Engineering an antibody Fv against a polyketide cyclase

The surface this antibody covers lies mostly at the C-terminal end of its target, a polyketide cyclase. There a helix presents a face rich in alanine, whose small side chains leave the backbone within easy reach, and ends just short of a terminal isoleucine. Beside it lies a charged patch from earlier in the chain.

The target sequence is: MHQIRTEVVIPASPDEIWAVLADFSRYPDWNPLNLQARGEARLGARVPMVFRNLALGGDAVVRQTVRIVAAEPGRELAWAGHVPLLFAGRHGFLLTPRGRETHVLHTEILGGLLARTWSRDKIARDFVPAYEAVNVALAARVAALI

The starting Fv, a pair of heavy-chain and light-chain variable domains, is: VH: QVQLQESGPGLVKPSETLSLTCTVSGFSISIYLWHWVRQAPGKGLEWLGVIYNDLFTNYNTPFTSRLTISVDTSKNQFSLKLSSVTAADTAVYYCARNKQMALPHWGQGTLVTVSS VL: EIVLTQSPDFQSVTPKEKVTITCRASQSIDIKLHWYQQKPDQSPKLLIKHASELVSGIPSRFSGSGSGTDFTLTINSLEAEDAATYYCQQNYRNPLTFGQGTKLEIK

Predicted starting complex, target first:
Amino acid sequence: MHQIRTEVVIPASPDEIWAVLADFSRYPDWNPLNLQARGEARLGARVPMVFRNLALGGDAVVRQTVRIVAAEPGRELAWAGHVPLLFAGRHGFLLTPRGRETHVLHTEILGGLLARTWSRDKIARDFVPAYEAVNVALAARVAALI
Amino acid sequence: QVQLQESGPGLVKPSETLSLTCTVSGFSISIYLWHWVRQAPGKGLEWLGVIYNDLFTNYNTPFTSRLTISVDTSKNQFSLKLSSVTAADTAVYYCARNKQMALPHWGQGTLVTVSS
Amino acid sequence: EIVLTQSPDFQSVTPKEKVTITCRASQSIDIKLHWYQQKPDQSPKLLIKHASELVSGIPSRFSGSGSGTDFTLTINSLEAEDAATYYCQQNYRNPLTFGQGTKLEIK
């Protein structure tokens, strides 16, 4: 099991950040990791997604329907998905207000047989930078809208 | 009151680097997105790129190999460098501020002529 | 890249007339379409944002409408100072793009 934890502080309200995170139809416009998503940010909703296959790299993608497992406006958005036996993932965003700013905790928990073959060095080299790129792109998208 | 002012050389030789600075007053440069737009004489407006703090830049496709946009927060300035210029890069260059996805604030523009 | 096509390219107009300028996007851009006025030797000036929202300080004779792919700028009773070039611009998706412009002149 691997855990990815990245952070960004954005000079915007939690509601402004949530509006970007919850608008799945706009992910192709800004999100460098979750390239497409369709549906509603509602607990239990099934959301077809296309996202980068970070283990393989390059132009490789994963097409997967995920389930929304947390959807608290202005506080938390998370989804989970799996490929039977090979892979399980939980991708989450937790928003904490800090005055005129918001702390965004951006996480992934990775499991399954395939994830057992990945070293900590592979996660740090091939996965973490992609999650940090989302954080930068999220901040820029929110700044454009305010 | 937001004010933007472009500055830099008005004449640049072919193959050299065009360098401009936009000085911003009224707001901290680090909070907003900032754009460069140009207009060749008698032509329309052409978007060059955008910067957000030191974290994010995005350049129009034809310029990705030649264009660098940067920020100096201590001077509340952002800058443009366009390398390997030709006569086709002769234009009025504008800096502009993003607000709510629109560009309500523009500098006065500065003409840069590429000529030997 | 999202292409914006304005019509007409040029129009000679009489004061007090109603003028309509159109902008058509090559794909749906929702309401992420903005209108600018540019007079000779001046910077562009934002008139309308988000297809229909009149910017503070802009005369009420200006209005905008549309969504998706088809957008219209209307000058309800043209005044002499409205002689200018008008641009539509989208920021639905990078790269930001402008229409080719519509030049209005007074007869």

Residues are numbered sequentially along each chain, not by an antibody numbering scheme. All structures and binding changes described here are computed predictions, not experimental observations.

In the starting design, heavy-chain Leu33, Tyr52 and Phe56 together cover target Ala139, Ala140, Ala143 and Ala144. Heavy-chain Asn98, Gln100 and Met101 form hydrogen bonds to the backbone at the target's end, while light-chain Tyr92 and Arg93 meet target Arg26 and Asp29. Each trial makes a substitution in the running best, which is initially this design.

The first trial applies heavy-chain Q100W, in CDR-H3, which is predicted to disfavor binding. Gln100 makes a backbone-to-backbone hydrogen bond with target Ile146. Tryptophan loses it and only grazes target Ala144, Leu145 and Ile146, and the hydrogen bond from light-chain Tyr92 to target Arg26 also disappears. A side chain can affect a backbone contact: the bulky indole probably keeps the loop from settling against the target.

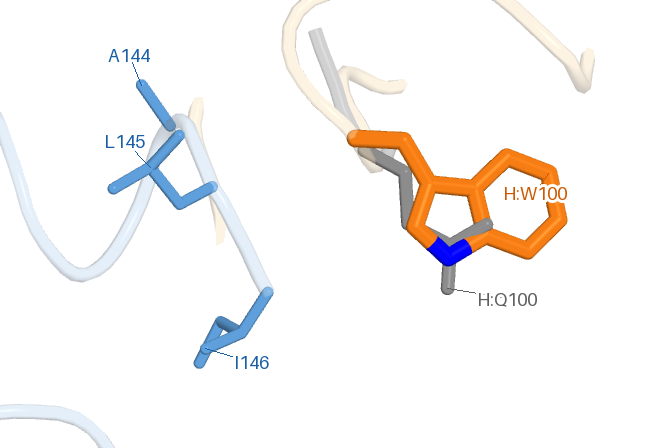
Heavy-chain Q100W beside target Ala144, Leu145 and Ile146, with the old side chain gray, the new one orange and target residues blue. Only one of the repeated predictions is pictured each time, with dashes for its possible hydrogen bonds; only those that persist from model to model count as bonds in the text.

With heavy-chain F56R in place in CDR-H2, the target is predicted to be engaged far worse than by the running best. Phe56 rests against target Ala140, whereas the arginine variant cannot be placed reliably on the target. A likely reason is that an alanine methyl group suits an aromatic ring but offers nothing to a charged group.

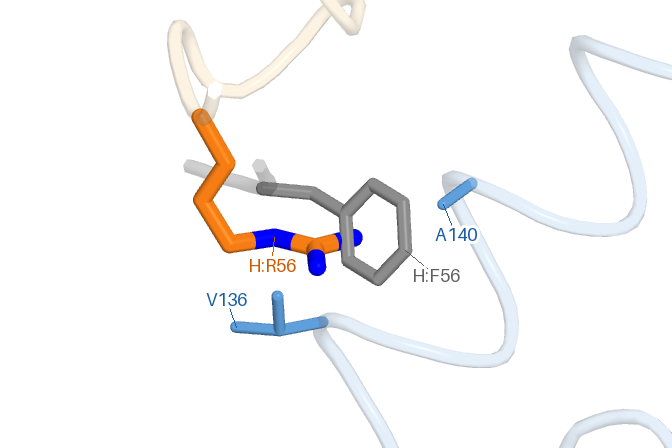
Heavy-chain F56R with target Val136 and Ala140.

As a result of heavy-chain Y52S, also in CDR-H2, much predicted affinity is lost. Tyr52 spans target Ala139, Ala140 and Ala143, and with serine no dependable binding arrangement emerges. Because alanines project so little, the antibody presumably has to supply the bulk that closes the gap, and serine is too short and polar.

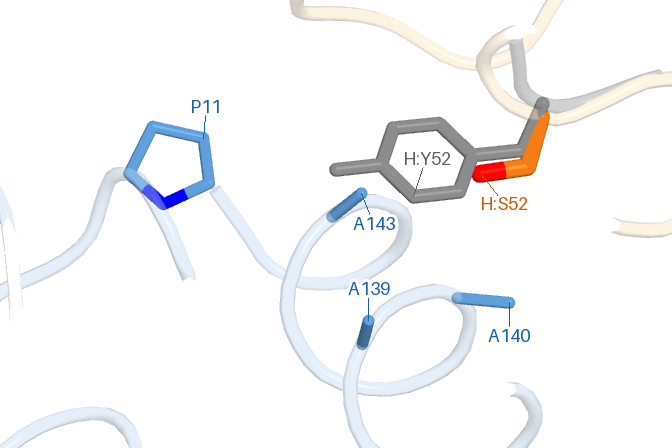
Heavy-chain Y52S, laid onto the earlier design's pose, with target Pro11, Ala139, Ala140 and Ala143.

Engineered into CDR-H3 of the running best, heavy-chain M101L is expected to preserve binding. Leucine keeps both the backbone hydrogen bond to target Ala144 and the packing against Ala144 and Leu145, so either aliphatic side chain appears to serve. Heavy-chain Leu33 gains a contact with target Ala140, but without a clear overall benefit, and Met101 stays.

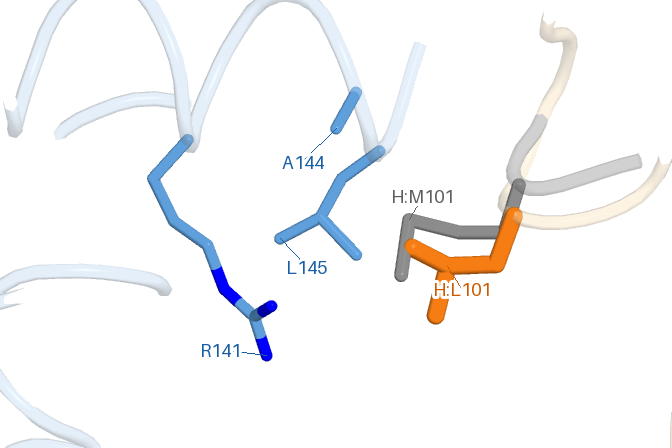
Heavy-chain M101L with target Arg141, Ala144 and Leu145.

The modelled affinity of the heavy-chain L33Y variant, altered in CDR-H1, is far lower than that of the running best. Leu33 sits against target Ala143 and Ala144, at the center of the site. The variant's position on the target is uncertain, so its contacts cannot be read, but the longer, rigid ring may well crowd the helix.

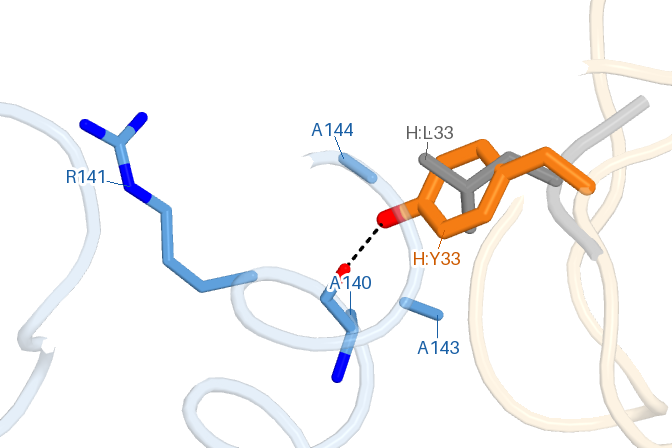
Heavy-chain L33Y with target Ala140, Arg141, Ala143 and Ala144.

Heavy-chain N98Y, in CDR-H3, is predicted to reduce affinity sharply. Asn98 lies against target Ala144 and hydrogen-bonds to its backbone, and the tyrosine variant yields no trustworthy complex. The last turn of a helix exposes carbonyl oxygens that a short amide can satisfy. Tyrosine can also donate a hydrogen bond, but its hydroxyl probably lies much too far out.

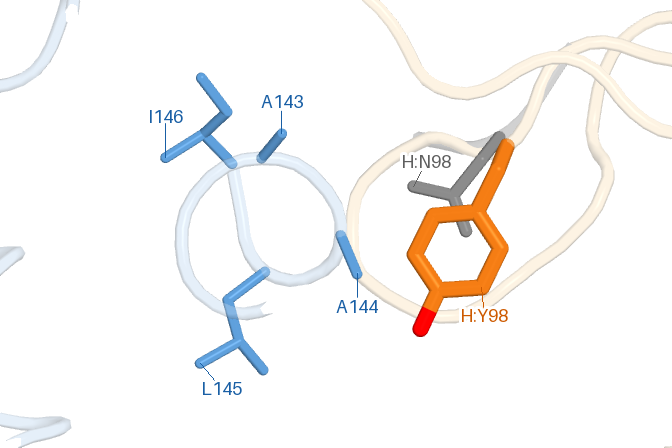
Heavy-chain N98Y, laid onto the earlier design's pose, with target Ala143 through Ile146.

Applied to the running best, heavy-chain Y52K strongly disfavors binding in the model. The tyrosine's broad contact with the target alanines gives way to a poorly defined complex. Lysine has the length that serine lacks, which suggests that reach alone is insufficient and that a charge is costly against this nonpolar face.

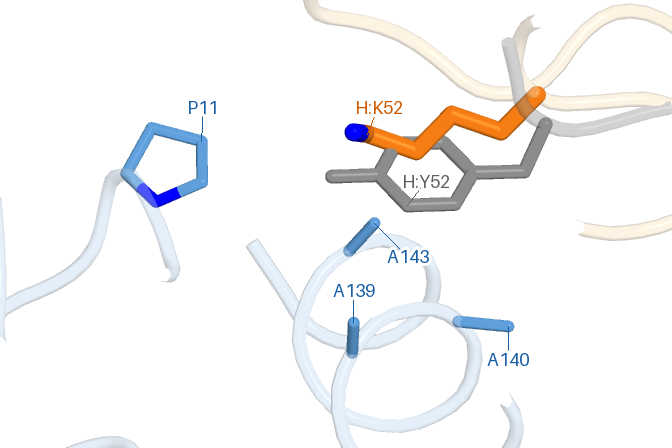
Heavy-chain Y52K, laid onto the earlier design's pose, with target Pro11, Ala139, Ala140 and Ala143.

With heavy-chain L33K in place, computed binding is far worse than for the running best. Where leucine covers target Ala143 and Ala144, lysine would bring a charge that neither can pair with, and no reliable placement is found. Taken with the tyrosine result, this suggests that the position needs a side chain both compact and nonpolar.

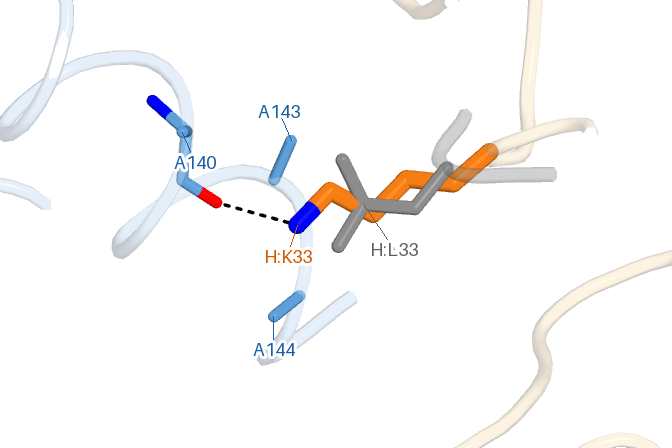
Heavy-chain L33K with target Ala140, Ala143 and Ala144.

As a result of heavy-chain I31R, in CDR-H1, a great deal of predicted affinity is gained. Ile31 merely brushes target Ala143. Arginine forms a salt bridge with target Glu16, hydrogen-bonds to the backbone of Pro11 and lies against Ile146. Here a positive charge has an acidic partner, and the long side chain seems to tie the target's terminus to a second part of its surface.

Neighboring contacts shift as well. Heavy-chain Tyr32 now meets target Ile146, heavy-chain Tyr52 reaches target Pro11, and heavy-chain Asn98 adds a hydrogen bond to the backbone of target Ala143. Light-chain Tyr92 loses its hold on target Arg26, a cost apparently outweighed. The I31R variant becomes the running best.

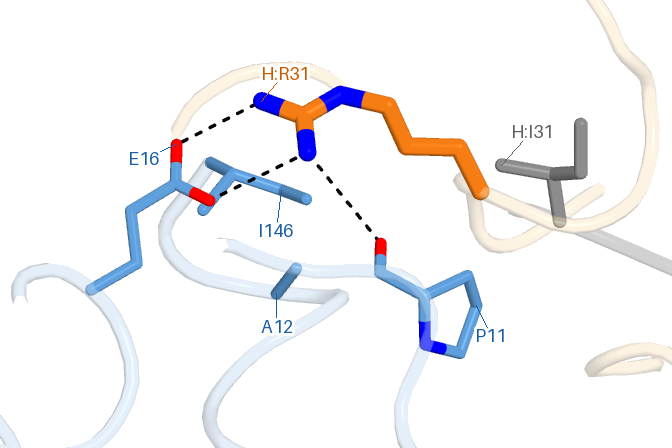
Heavy-chain I31R with target Pro11, Ala12, Glu16 and Ile146.

Engineered into this new running best, heavy-chain Q100K preserves predicted binding. Lysine retains the hydrogen bond to target Ile146, which depends on the backbone and needs no glutamine amide. Heavy-chain Arg31 loses its hydrogen bond to target Pro11 with little apparent consequence, suggesting that this bond is dispensable. Gln100 is kept.

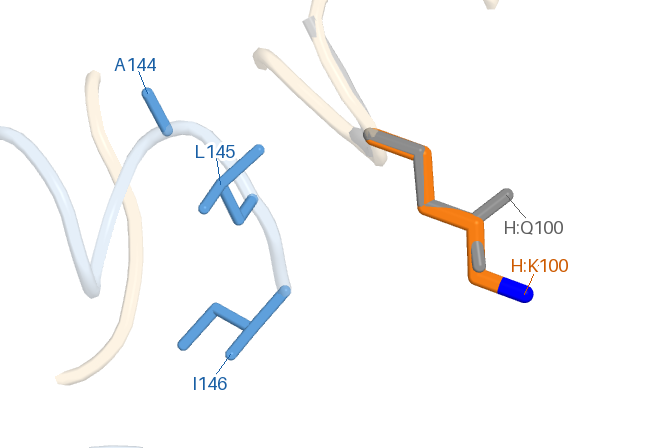
Heavy-chain Q100K with target Ala144, Leu145 and Ile146.

The heavy-chain Y52W variant's computed affinity is lower than that of the running best. Tyr52 at this stage touches target Pro11, Ala139, Ala140 and Ala143, while tryptophan keeps only Ala139 and Ala143. Heavy-chain Leu33 picks up target Ala140, but heavy-chain Asn98 loses its hydrogen bond to target Ala143 and its packing on Ala144. The larger ring plausibly disturbs how the helix sits against CDR-H3.

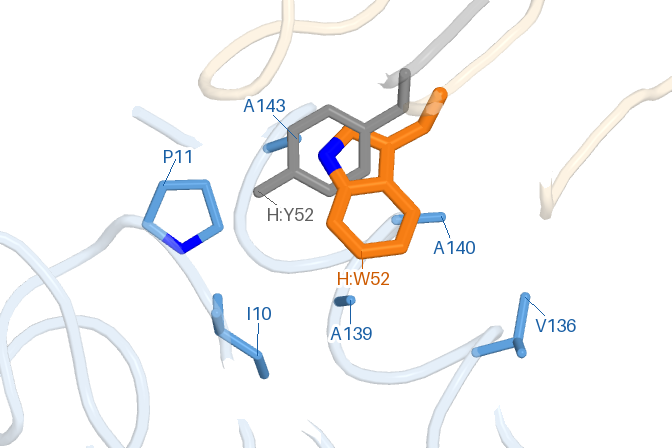
Heavy-chain Y52W with target Pro11, Val136, Ala139, Ala140 and Ala143.

Heavy-chain Y52I, compared with the running best, is predicted to reduce affinity. The tyrosine's packing dwindles to glancing contacts with target Pro11 and Ala143. Isoleucine is suitably nonpolar, but it branches next to the backbone, which may keep its bulk from reaching the helix.

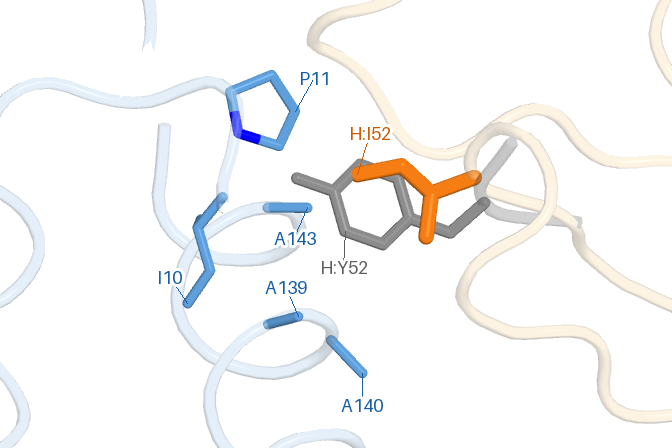
Heavy-chain Y52I with target Pro11, Ala139, Ala140 and Ala143.

Applied to the running best, heavy-chain Y52L is predicted to favor binding. Leucine rests against target Ala139 and Ala143 but gives up the tyrosine's contacts with Pro11 and Ala140, so the contacts alone do not explain the gain. One reading of the whole series is that this position prefers an uncharged side chain of the proper shape. Leucine branches farther out than isoleucine and may reach the alanines without the disturbance that tryptophan causes. Y52L joins I31R in the running best.

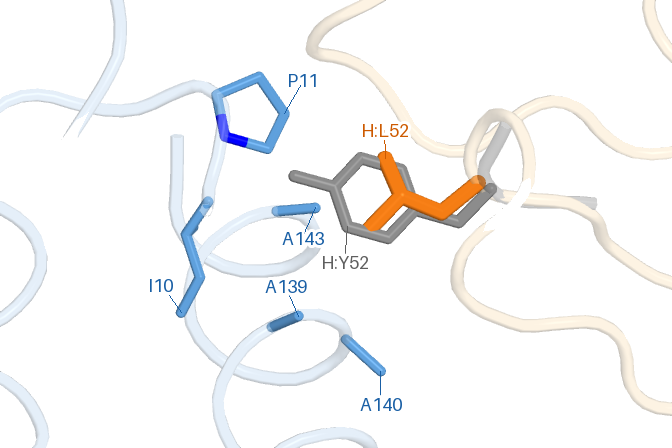
Heavy-chain Y52L with target Pro11, Ala139, Ala140 and Ala143.

With heavy-chain N98G in place, the target is expected to be engaged worse than by the running best. Asn98 hydrogen-bonds to the backbone of target Ala143 and Ala144, whereas glycine makes no lasting contact. A new backbone hydrogen bond between heavy-chain Gln100 and target Ala144 does not make up the difference. Since both enlarging and removing the side chain are unfavorable, the amide's fit to the helix end probably matters.

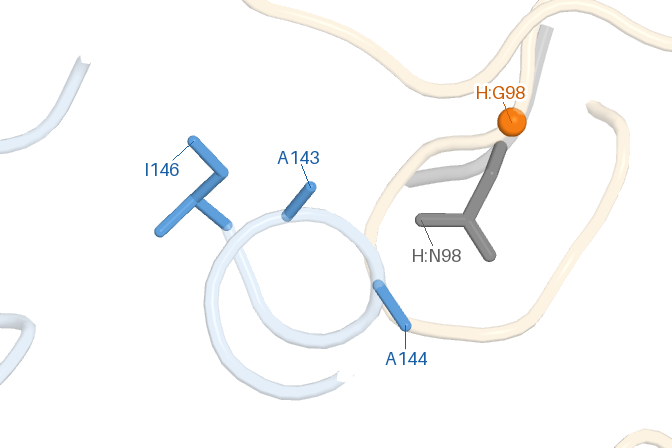
Heavy-chain N98G with target Ala143, Ala144 and Ile146.

As a result of heavy-chain R31M, modelled affinity is lost. Methionine settles against target Pro11, but the salt bridge to Glu16 and the packing on Ile146 are gone. It is long and flexible like arginine, yet uncharged, so the comparison supports a role for the charge, although it does not separate the two lost contacts.

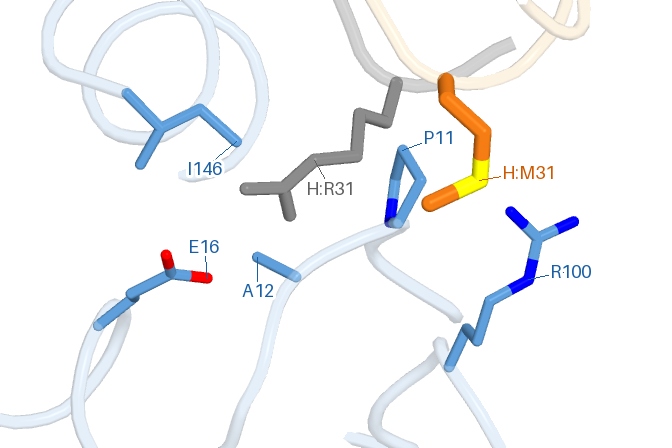
Heavy-chain R31M with target Pro11, Ala12, Glu16 and Ile146.

Engineered into the running best, heavy-chain Q100M is predicted to preserve binding. Methionine keeps the backbone hydrogen bond to target Ile146 and adds packing against the same residue, to no clear advantage. Gln100 therefore remains. Flexible, unbranched side chains seem interchangeable here as long as the backbone contact survives.

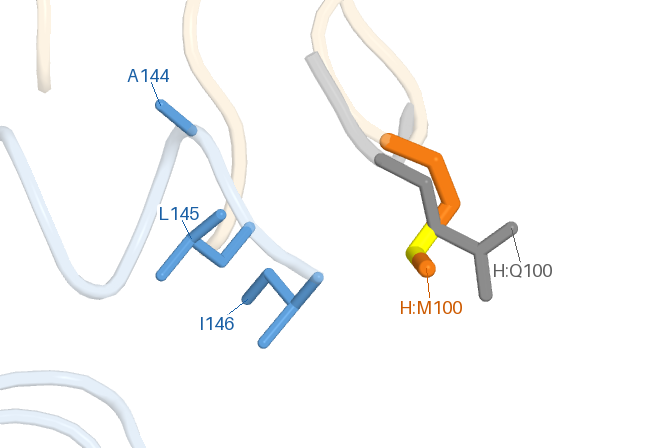
Heavy-chain Q100M with target Ala144, Leu145 and Ile146.

The best design overall carries heavy-chain I31R/Y52L with an unchanged light chain. It is predicted to bind far better than the starting Fv, and its interface is modelled with confidence.

Its sequence is: VH: QVQLQESGPGLVKPSETLSLTCTVSGFSISRYLWHWVRQAPGKGLEWLGVILNDLFTNYNTPFTSRLTISVDTSKNQFSLKLSSVTAADTAVYYCARNKQMALPHWGQGTLVTVSS VL: EIVLTQSPDFQSVTPKEKVTITCRASQSIDIKLHWYQQKPDQSPKLLIKHASELVSGIPSRFSGSGSGTDFTLTINSLEAEDAATYYCQQNYRNPLTFGQGTKLEIK

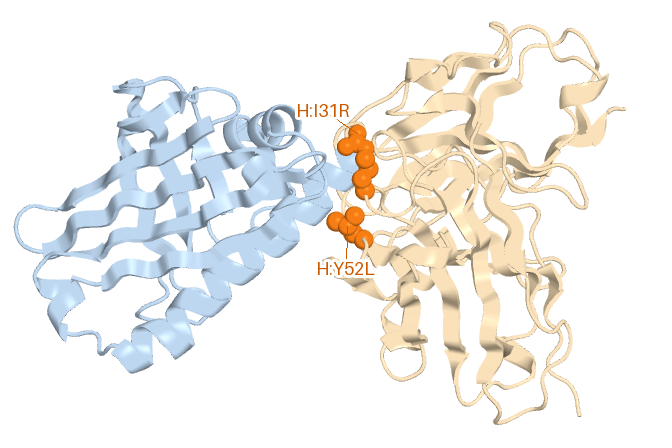
The whole final complex, with the target pale blue, the Fv pale orange and the side chains of heavy-chain I31R/Y52L as orange spheres.

Against this target, the predictions favor a closely fitted nonpolar cover for the alanine-rich helix. Heavy-chain Leu33 covers target Ala143 and Ala144, heavy-chain Leu52 covers target Ala139 and Ala143, and heavy-chain Phe56 covers target Val136 and Ala140. Positive charge is disfavored at all three positions, as are tyrosine at heavy-chain position 33 and serine, isoleucine or tryptophan at position 52.

At the end of the helix, the predictions favor hydrogen bonds to the target's backbone. Heavy-chain position 98 does best with the short amide of asparagine. Heavy-chain positions 100 and 101 bond through their own backbones and allow more choice: glutamine, lysine or methionine at 100, though not tryptophan, and methionine or leucine at 101.

Charge is favored where the target offers a partner. Heavy-chain position 31 does best with arginine, which pairs with target Glu16 and joins heavy-chain Tyr32 against target Ile146. In the final model, light-chain Asp30 also pairs with target Arg26, while light-chain Lys32 lies near the like-charged target Arg141, though no trial tests either position. The favored binder thus combines a snug nonpolar center, an intact set of hydrogen bonds at the helix end and a long basic side chain reaching target Glu16.